Mutating a minibinder against a bS18 acetyltransferase

The target was the [ribosomal protein bS18]-alanine N-acetyltransferase of an unclassified Porticoccaceae bacterium, or possibly one domain of it.

Target sequence: MDARDLAQVAAIEVEVTADPWSAKQFQQSLEDHQCLVICRQNADPTAPIGYMVMCTVLDQAEILNIAIDPKYQGHRFGSQLLNYGLRSLPEVIQEVLLEVRVSNFPAISLYFNYGFIEVGRRRDYYRTEFGREDAILMTLQRAVVDAGSVQS

The starting design was a helical minibinder of 92 residues: LRRLYRQMKGKLAIVLEFLDALDESEESQNKLNAFIDSFKEFLKEQAKKVKSPKAKRMIKRIMRFLVKVKLGAPERKEIFKAMAKELMEELN

Structure prediction before any mutation:
């Protein structure tokens, strides 16, 4: 992802959530975080159909945002994006965390199928058109790259 | 270790004060973000020194919380205030 993607990423964002990130939030993540896009094969590469934003904190990563353009959902692009994003993480990363709306059944299924497990919930975390909605907290454990350097 | 928890709790209380004062102005957001950046640097340094696995997990939780606050504070400030209070309670 780079600055040329922001207009299309923001356009997708407002279609997939009632509480969209602003263009400023995406731009801040370009500066501070790991930002990826996915495009269709044999299509204009300047037209992303999905995006993923992750941060890293010591040996942990967190998925801050992930989405696929509604027109392209149901074609396994979310699975491909998730797999590429997680494989791109530094080897030192031992755990991946995320939060997802309780109503986002396709994403929850995607995370469970990938190996994420539910570890908690946060009440009224997400805004909706009619109020607020809970978040599900999920985590994925990764293999330790160097177990001999782990401090207790 | 108790000194570290007291320092983290005090810095979380300051985050609460900035969240309470947070409005649509760029100034209030910049003040919160500057404090968050300083707090994250403090936590990075403490993570190098701490041996306790429980303390390391708490440092990581607070660092991830601060990333989220910096990214989404005006829209979600009431949730972030509640989360900061929960973290402070766990540091007792």
């Amino acid at each position: 992802m780079d600055a040329r993607d922001l207009a299309q990423v923001a356009a997708i964002e407002v279609e997939v959530t009632a509480d969209p990130w602003s263009a400023k939030q995406f731009q801040q993540s370009l500066e501070d975080h790991q930002c990826l896009v996915i495009c269709r094969q044999n299509a204009d590469p300047t037209a992303p159909i999905g995006y993923m934003v992750m941060c890293t904190v010591l040996d942990q990563a967190e998925i801050l945002n992930i989405a696929i353009d509604p027109k392209y959902q149901g074609h396994r692009f979310g699975s491909q994006l998730l797999n590429y994003g997680l494989r791109s993480l530094p080897e030192v990363i031992q755990e991946v965390l995320l939060e997802v709306r309780v109503s986002n059944f396709p994403a929850i299924s995607l995370y469970f199928n990938y190996g994420f497990i539910e570890v908690g919930r946060r009440r009224d975390y997400y805004r909706t058109e009619f109020g607020r909605e809970d978040a599900i907290l999920m985590t994925l454990q990764r293999a330790v790259v160097d177990a001999g350097s782990v401090q207790s | 270790l108790r000194r570290l928890y007291r320092q983290m709790k005090g810095k979380l209380a300051i985050v609460l004060e900035f969240l309470d004062a947070l409005d649509e102005s760029e100034e209030s957001q910049n003040k919160l973000n500057a404090f968050i950046d300083s707090f994250k640097e403090f936590l990075k340094e403490q993570a190098k020194k701490v041996k306790s696995p429980k303390a390391k997990r708490m440092i990581k939780r607070i660092m991830r919380f601060l990333v989220k606050v910096k990214l989404g504070a005006p829209e979600r400030k009431e949730i972030f205030k509640a989360m900061a209070k929960e973290l402070m309670e766990e540091l007792n």

The site on the target included a largely hydrophobic strand surface (Cys55, Val57, Leu64, Leu97) bordered by Asp59, Glu62 and Glu99. Trp21 and Gln25 formed another patch, and Asp19 lay near the stretch from Arg122 to Arg132. The binder faced all this mainly with its third and fourth helices.

All structures and binding changes here were computed, not measured. Each variant was built on the working design, the best one so far, and compared with it.

1. F80Y left the binder on par with the starting design in predicted binding. Phe80, in the binder's fourth helix, had only grazed the target's Tyr125, and tyrosine made no lasting contact, so the added hydroxyl seemed to have little to offer. Phe80 stayed.

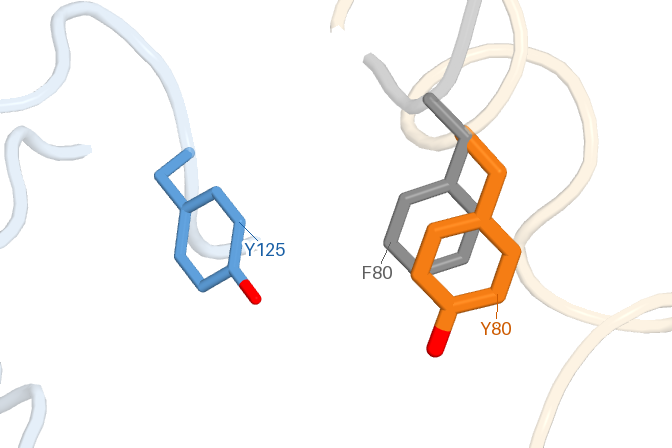
F80Y is shown near the target's Tyr125, with the old side chain gray, the new one orange and the target blue. Throughout, dashed lines are the polar contacts of just the one model drawn; the text goes by what most predictions agree on, which may be fewer bonds.

2. Once K40N+G72F+I79V was made, the binder was predicted to grip more tightly. Position 40, in the second helix, had no steady contact either way, and Val79, in the fourth, lay against the target's Tyr125 as isoleucine had. In the third helix, Gly72 had just brushed the target's Gln25, whereas phenylalanine rested on both Gln25 and Trp21. Covering a tryptophan with an aromatic ring was a plausible source of the gain, though that mutation was not tested alone. This became the working design.

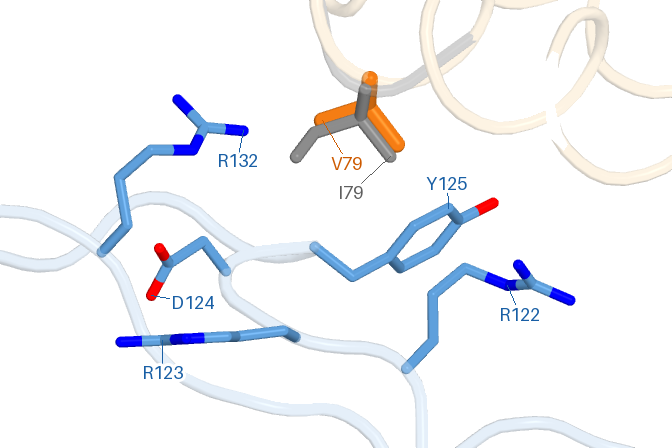
I79V is shown with the target's Arg122 to Tyr125 and Arg132.

3. The modelled grip of the R64Y+K68R+F72V variant loosened sharply. In the binder's third helix, Arg64 had formed a salt bridge with the target's Glu62, Lys68 with Glu62 and Glu99, and Phe72 had covered Trp21. The model could not place the variant reliably, so there were no new contacts to read. Crowding at 64 or 68 and lost coverage at 72 were all possible causes. The variant was dropped.

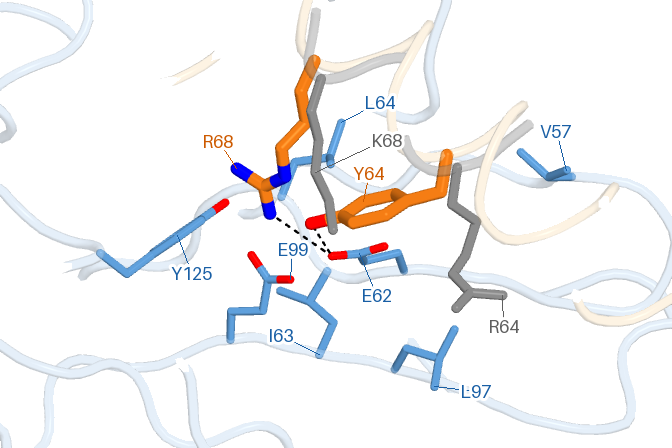
R64Y and K68R are shown with target residues including Val57, Glu62, Leu97 and Glu99.

4. With V79I, the binder was expected to bind about as tightly. Restored isoleucine leaned on the target's Tyr125 just as valine did, so either branched hydrophobic side chain appeared to serve. This suggested that I79V had contributed little to the earlier gain. Val79 was kept.

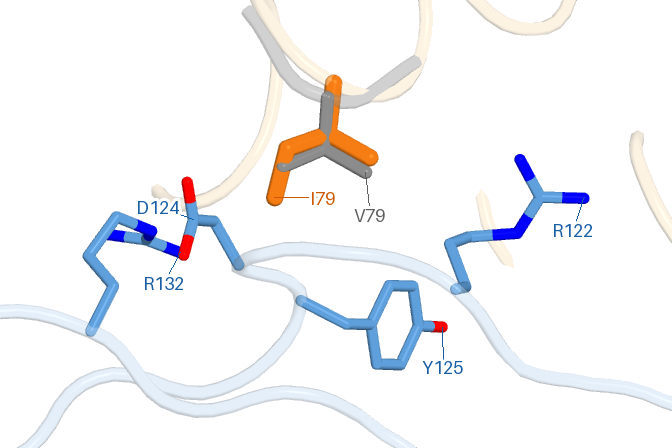
V79I is shown with the target's Arg122, Asp124, Tyr125 and Arg132.

5. After M63L+L71Y+F72N, all in the third helix, the modelled interface was much less stable. The binder's Leu63 kept methionine's contacts with the target's Val57 and Leu58. Tyr71 retained the backbone hydrogen bond to the target's Gln25, reached His33 and hydrogen-bonded to Asp32, while Asn72 hydrogen-bonded to Gln25. But neither touched Trp21, which Leu71 and Phe72 had both covered. The new polar contacts probably could not replace that hydrophobic burial, and none of the mutations was kept.

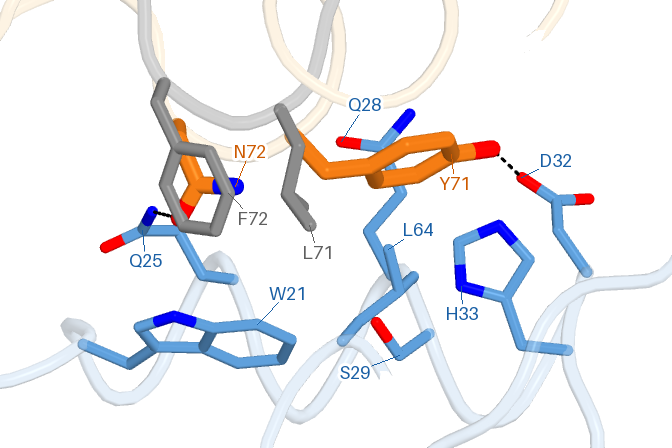
L71Y and F72N are shown with target residues including Trp21, Gln25, Asp32 and His33.

6. Incorporating K60F reduced predicted affinity. Lys60, in the binder's third helix, had formed a salt bridge with the target's Asp59. Phenylalanine lay against the target's Leu58 and Gln60 but had no charge to offer the aspartate, and the binder's Met63 lost touch with Leu58. The missing ion pair was a likely cost, and Lys60 stayed.

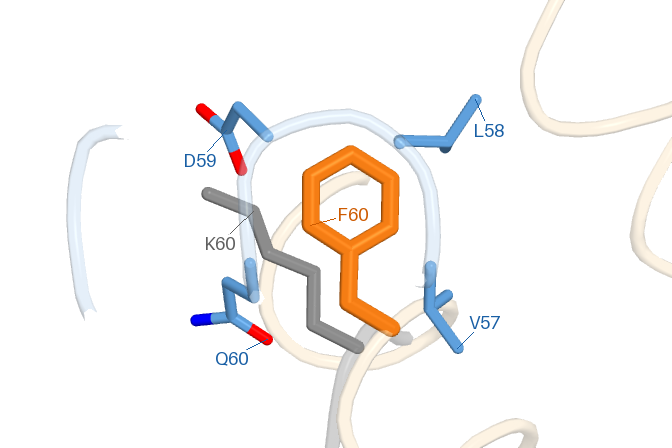
K60F is shown with the target's Val57, Leu58, Asp59 and Gln60.

7. R64G presumably left the binder on par with the working design. Arg64 had touched the target's Val57 and Leu97, hydrogen-bonded to Gln60 and paired with Glu62, while glycine merely skimmed Val57. Closer contacts from the binder's Val67 to the target's Leu64, and from Lys68 to Glu99, may have compensated. Arg64 was retained, but a well-connected side chain had proved dispensable in the model.

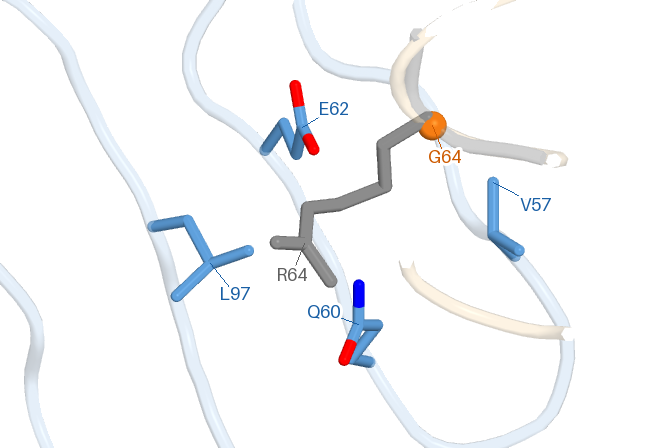
R64G is shown with the target's Val57, Gln60, Glu62 and Leu97.

8. Once K60H was made, the binder was predicted to hold the target more loosely. Histidine touched the target's Leu58 and Gln60 and replaced the salt bridge to Asp59 with a hydrogen bond. Histidine is mostly uncharged at neutral pH, so this result, like that for phenylalanine, suggested that a positive charge mattered here. Lys60 remained.

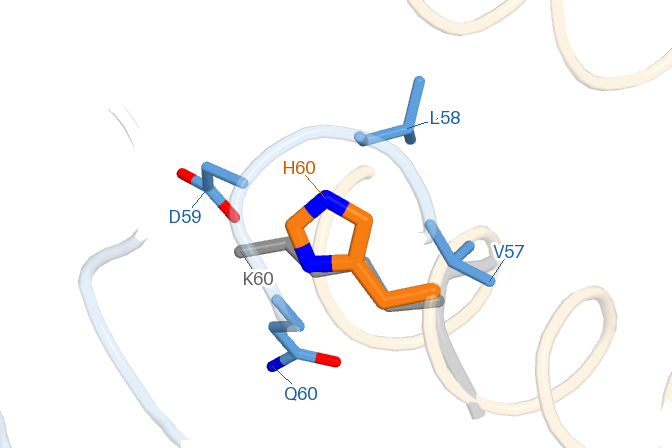
K60H is shown with the target's Val57, Leu58, Asp59 and Gln60.

9. The computed grip of the R76H variant neither tightened nor loosened appreciably. Arg76, in the binder's fourth helix, had paired with the target's Asp19, hydrogen-bonded to Tyr125 and lain along Tyr125 and Tyr126. Histidine only brushed Asp19 and Arg127. The contacts did not explain why so large a loss was tolerated. Arg76 stayed.

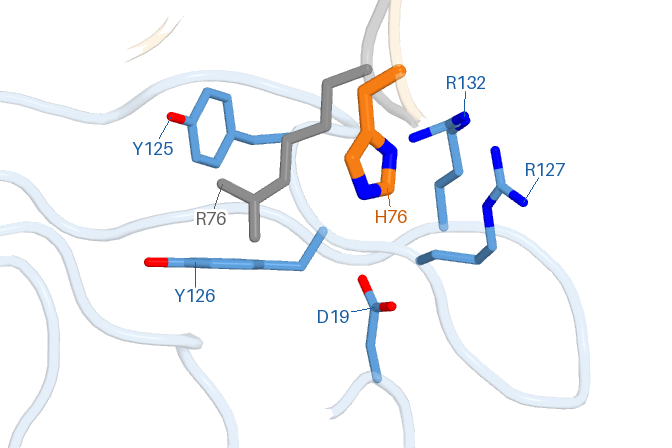
R76H is shown with the target's Asp19, Tyr125, Tyr126, Arg127 and Arg132.

10. With K60F+K68D+E75D, the binder was expected to bind far less tightly. Phe60 again gave up the salt bridge to the target's Asp59. Asp68 lost lysine's bridges to the target's Glu62 and Glu99 and put a negative charge beside Glu99. In the fourth helix, Asp75 lost glutamate's hydrogen bond to the target's Gln25 and sat near Asp19. The drop exceeded that for K60F alone, consistent with added repulsion, though the two aspartates' effects could not be separated. The variant was discarded.

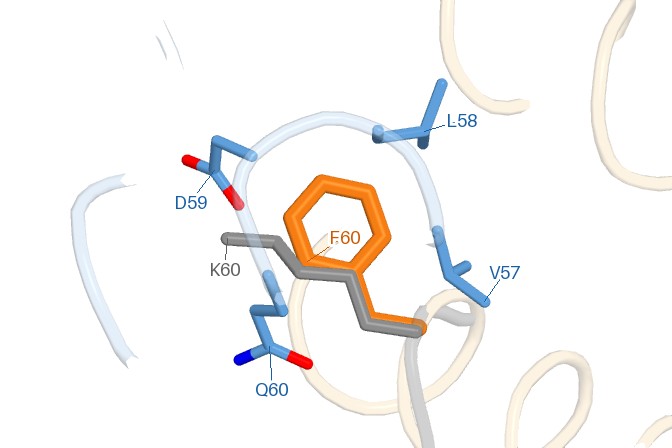
K60F is shown with the target's Val57, Leu58, Asp59 and Gln60.

11. After F72M+R76K+F80Y, the modelled interface was about as stable as before. The binder's Met72 covered the target's Trp21 and Gln25 as phenylalanine had. Lys76 kept the bridge to the target's Asp19 but let go of Tyr125 and Tyr126, and Tyr80 again found no steady partner. Preserving hydrophobic bulk at 72 and charge at 76 may have been enough. The working design was unchanged.

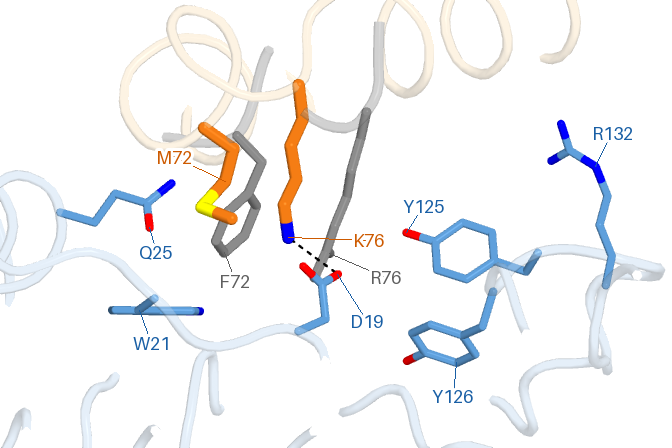
F72M and R76K are shown with target residues including Asp19, Trp21, Gln25 and Tyr125.

12. Incorporating M83W boosted predicted affinity. Both methionine and tryptophan, in the binder's fourth helix, rested against the target's Arg122, but an indole offers a broad face that suits arginine's flat, charged end and could support a cation–π interaction. The binder's Val67 and Lys68 also gained contact with the target's Leu64 and Glu99, respectively, while Phe72 drew away from Gln25. This became the working design.

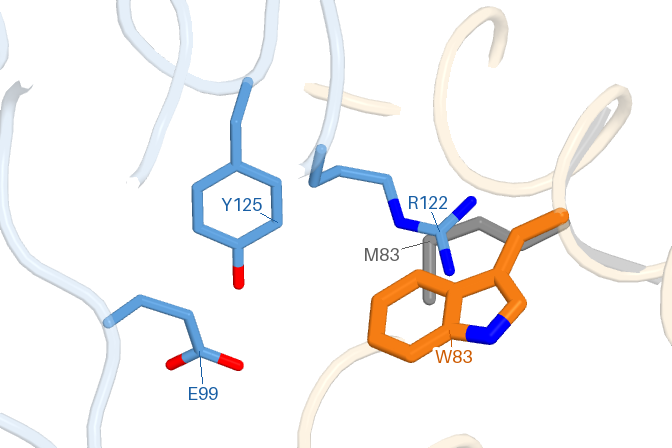
M83W is shown with the target's Glu99, Arg122 and Tyr125.

13. R76M presumably made the binder inferior to the working design in binding. Methionine still touched the target's Tyr125, but lost the Asp19 salt bridge, the Tyr126 contact and the hydrogen bonds to Tyr125's side chain and backbone. Since histidine and lysine had been tolerated, the position may have needed polarity more than arginine itself, although both were tried before Trp83 was present. Arg76 was kept.

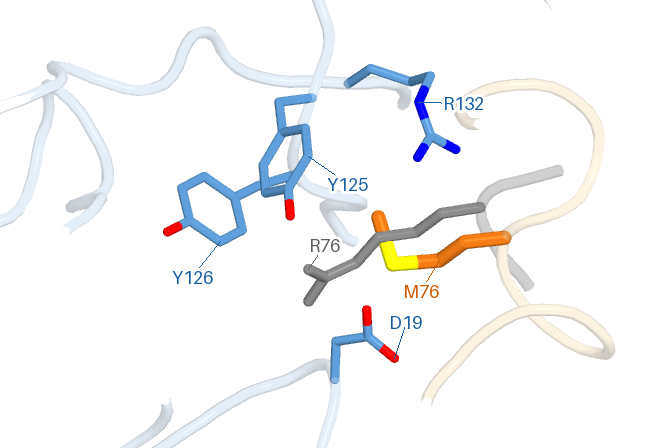
R76M is shown with the target's Asp19, Tyr125, Tyr126 and Arg132.

14. Once R57N was made, the binder was predicted to grip about as tightly. Arg57, in the binder's third helix, had no lasting contact, and asparagine only grazed the target's Gln60. The position seemed too peripheral to matter much, and Arg57 stayed.

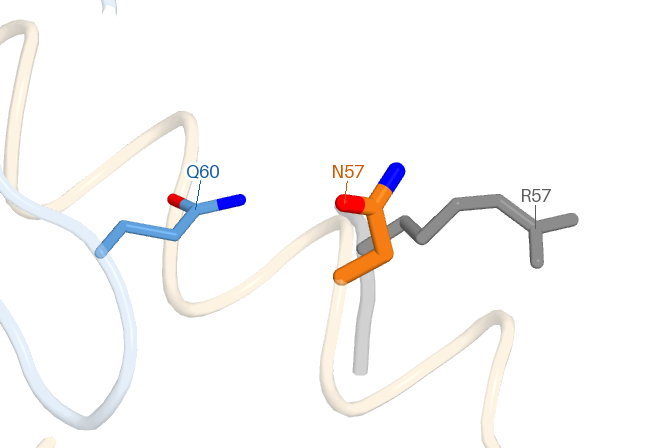
R57N is shown with the target's Gln60.

15. The computed grip of the K54E variant was essentially unchanged. Neither lysine nor glutamate at this third-helix position held any contact with the target, which probably explained why reversing the charge did so little. Lys54 was retained.

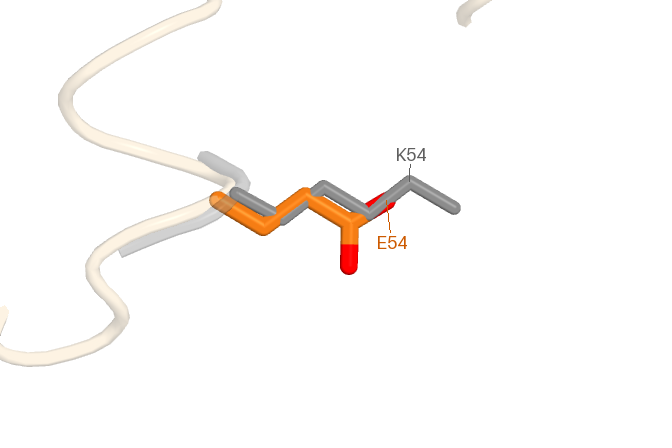
K54E is shown with no target residue close enough to draw.

16. With E26Y+A47V+E75K, the binder was expected to bind less tightly. In its second helix, Tyr26 brushed the target's Lys24 where glutamate had had no partner, and Val47 met Leu58 more fully than alanine. The binder's Glu75 had touched the target's Arg127 and paired with Arg132, despite lying near Asp19. Lys75 instead paired with Asp19 and hydrogen-bonded to the Pro20 backbone. Meanwhile, the binder's Arg76 lost its bond to the target's Tyr125 backbone, and Val79 left Arg122. That rearrangement may have outweighed the new contacts, but no single mutation could be blamed, and none was kept.

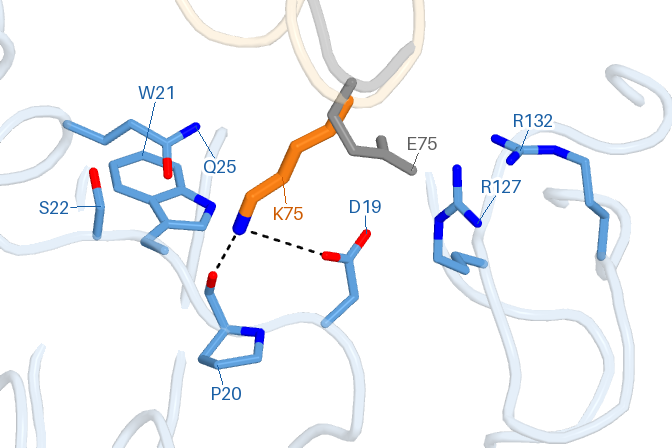
E75K is shown with target residues including Asp19, Pro20, Arg127 and Arg132.

The best design overall was variant 12, carrying K40N+G72F+I79V+M83W. It was predicted to bind far better than the start, with a confidently modelled interface.

Final sequence: LRRLYRQMKGKLAIVLEFLDALDESEESQNKLNAFIDSFNEFLKEQAKKVKSPKAKRMIKRIMRFLVKVKLFAPERKEVFKAWAKELMEELN

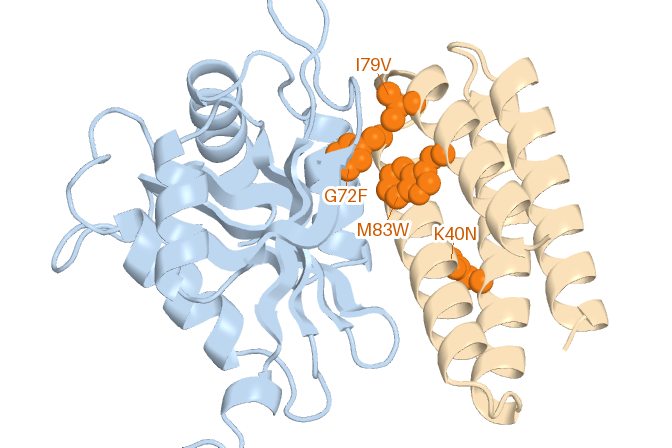
The final complex is shown with the target pale blue, the binder pale orange and side chains that differ from the start as orange spheres.

The predictions favored a binder that combined hydrophobic coverage with well-placed charges. On the third helix, that meant Met63 and Val67 on the target's hydrophobic strand surface, and leucine at 71 with phenylalanine or methionine at 72 over Trp21. It also meant lysine at 60 for the target's Asp59 and at 68 for Glu62 and Glu99, the latter supported only by combined variants.

On the fourth helix, they favored tryptophan at 83 against the target's Arg122, valine or isoleucine at 79 against Tyr125, and a basic or polar residue at 76 near Asp19. Glu75 and Glu86 paired with the target's Arg132 and Arg122, respectively, though neither was tested alone. Binder positions 54, 57, 64 and 80 tolerated the single mutations tried.

The predictions argued against uncharged rings at 60 and methionine at 76. Less directly, they also warned against putting an acid at 68 and against trading coverage of the target's Trp21 for hydrogen bonds.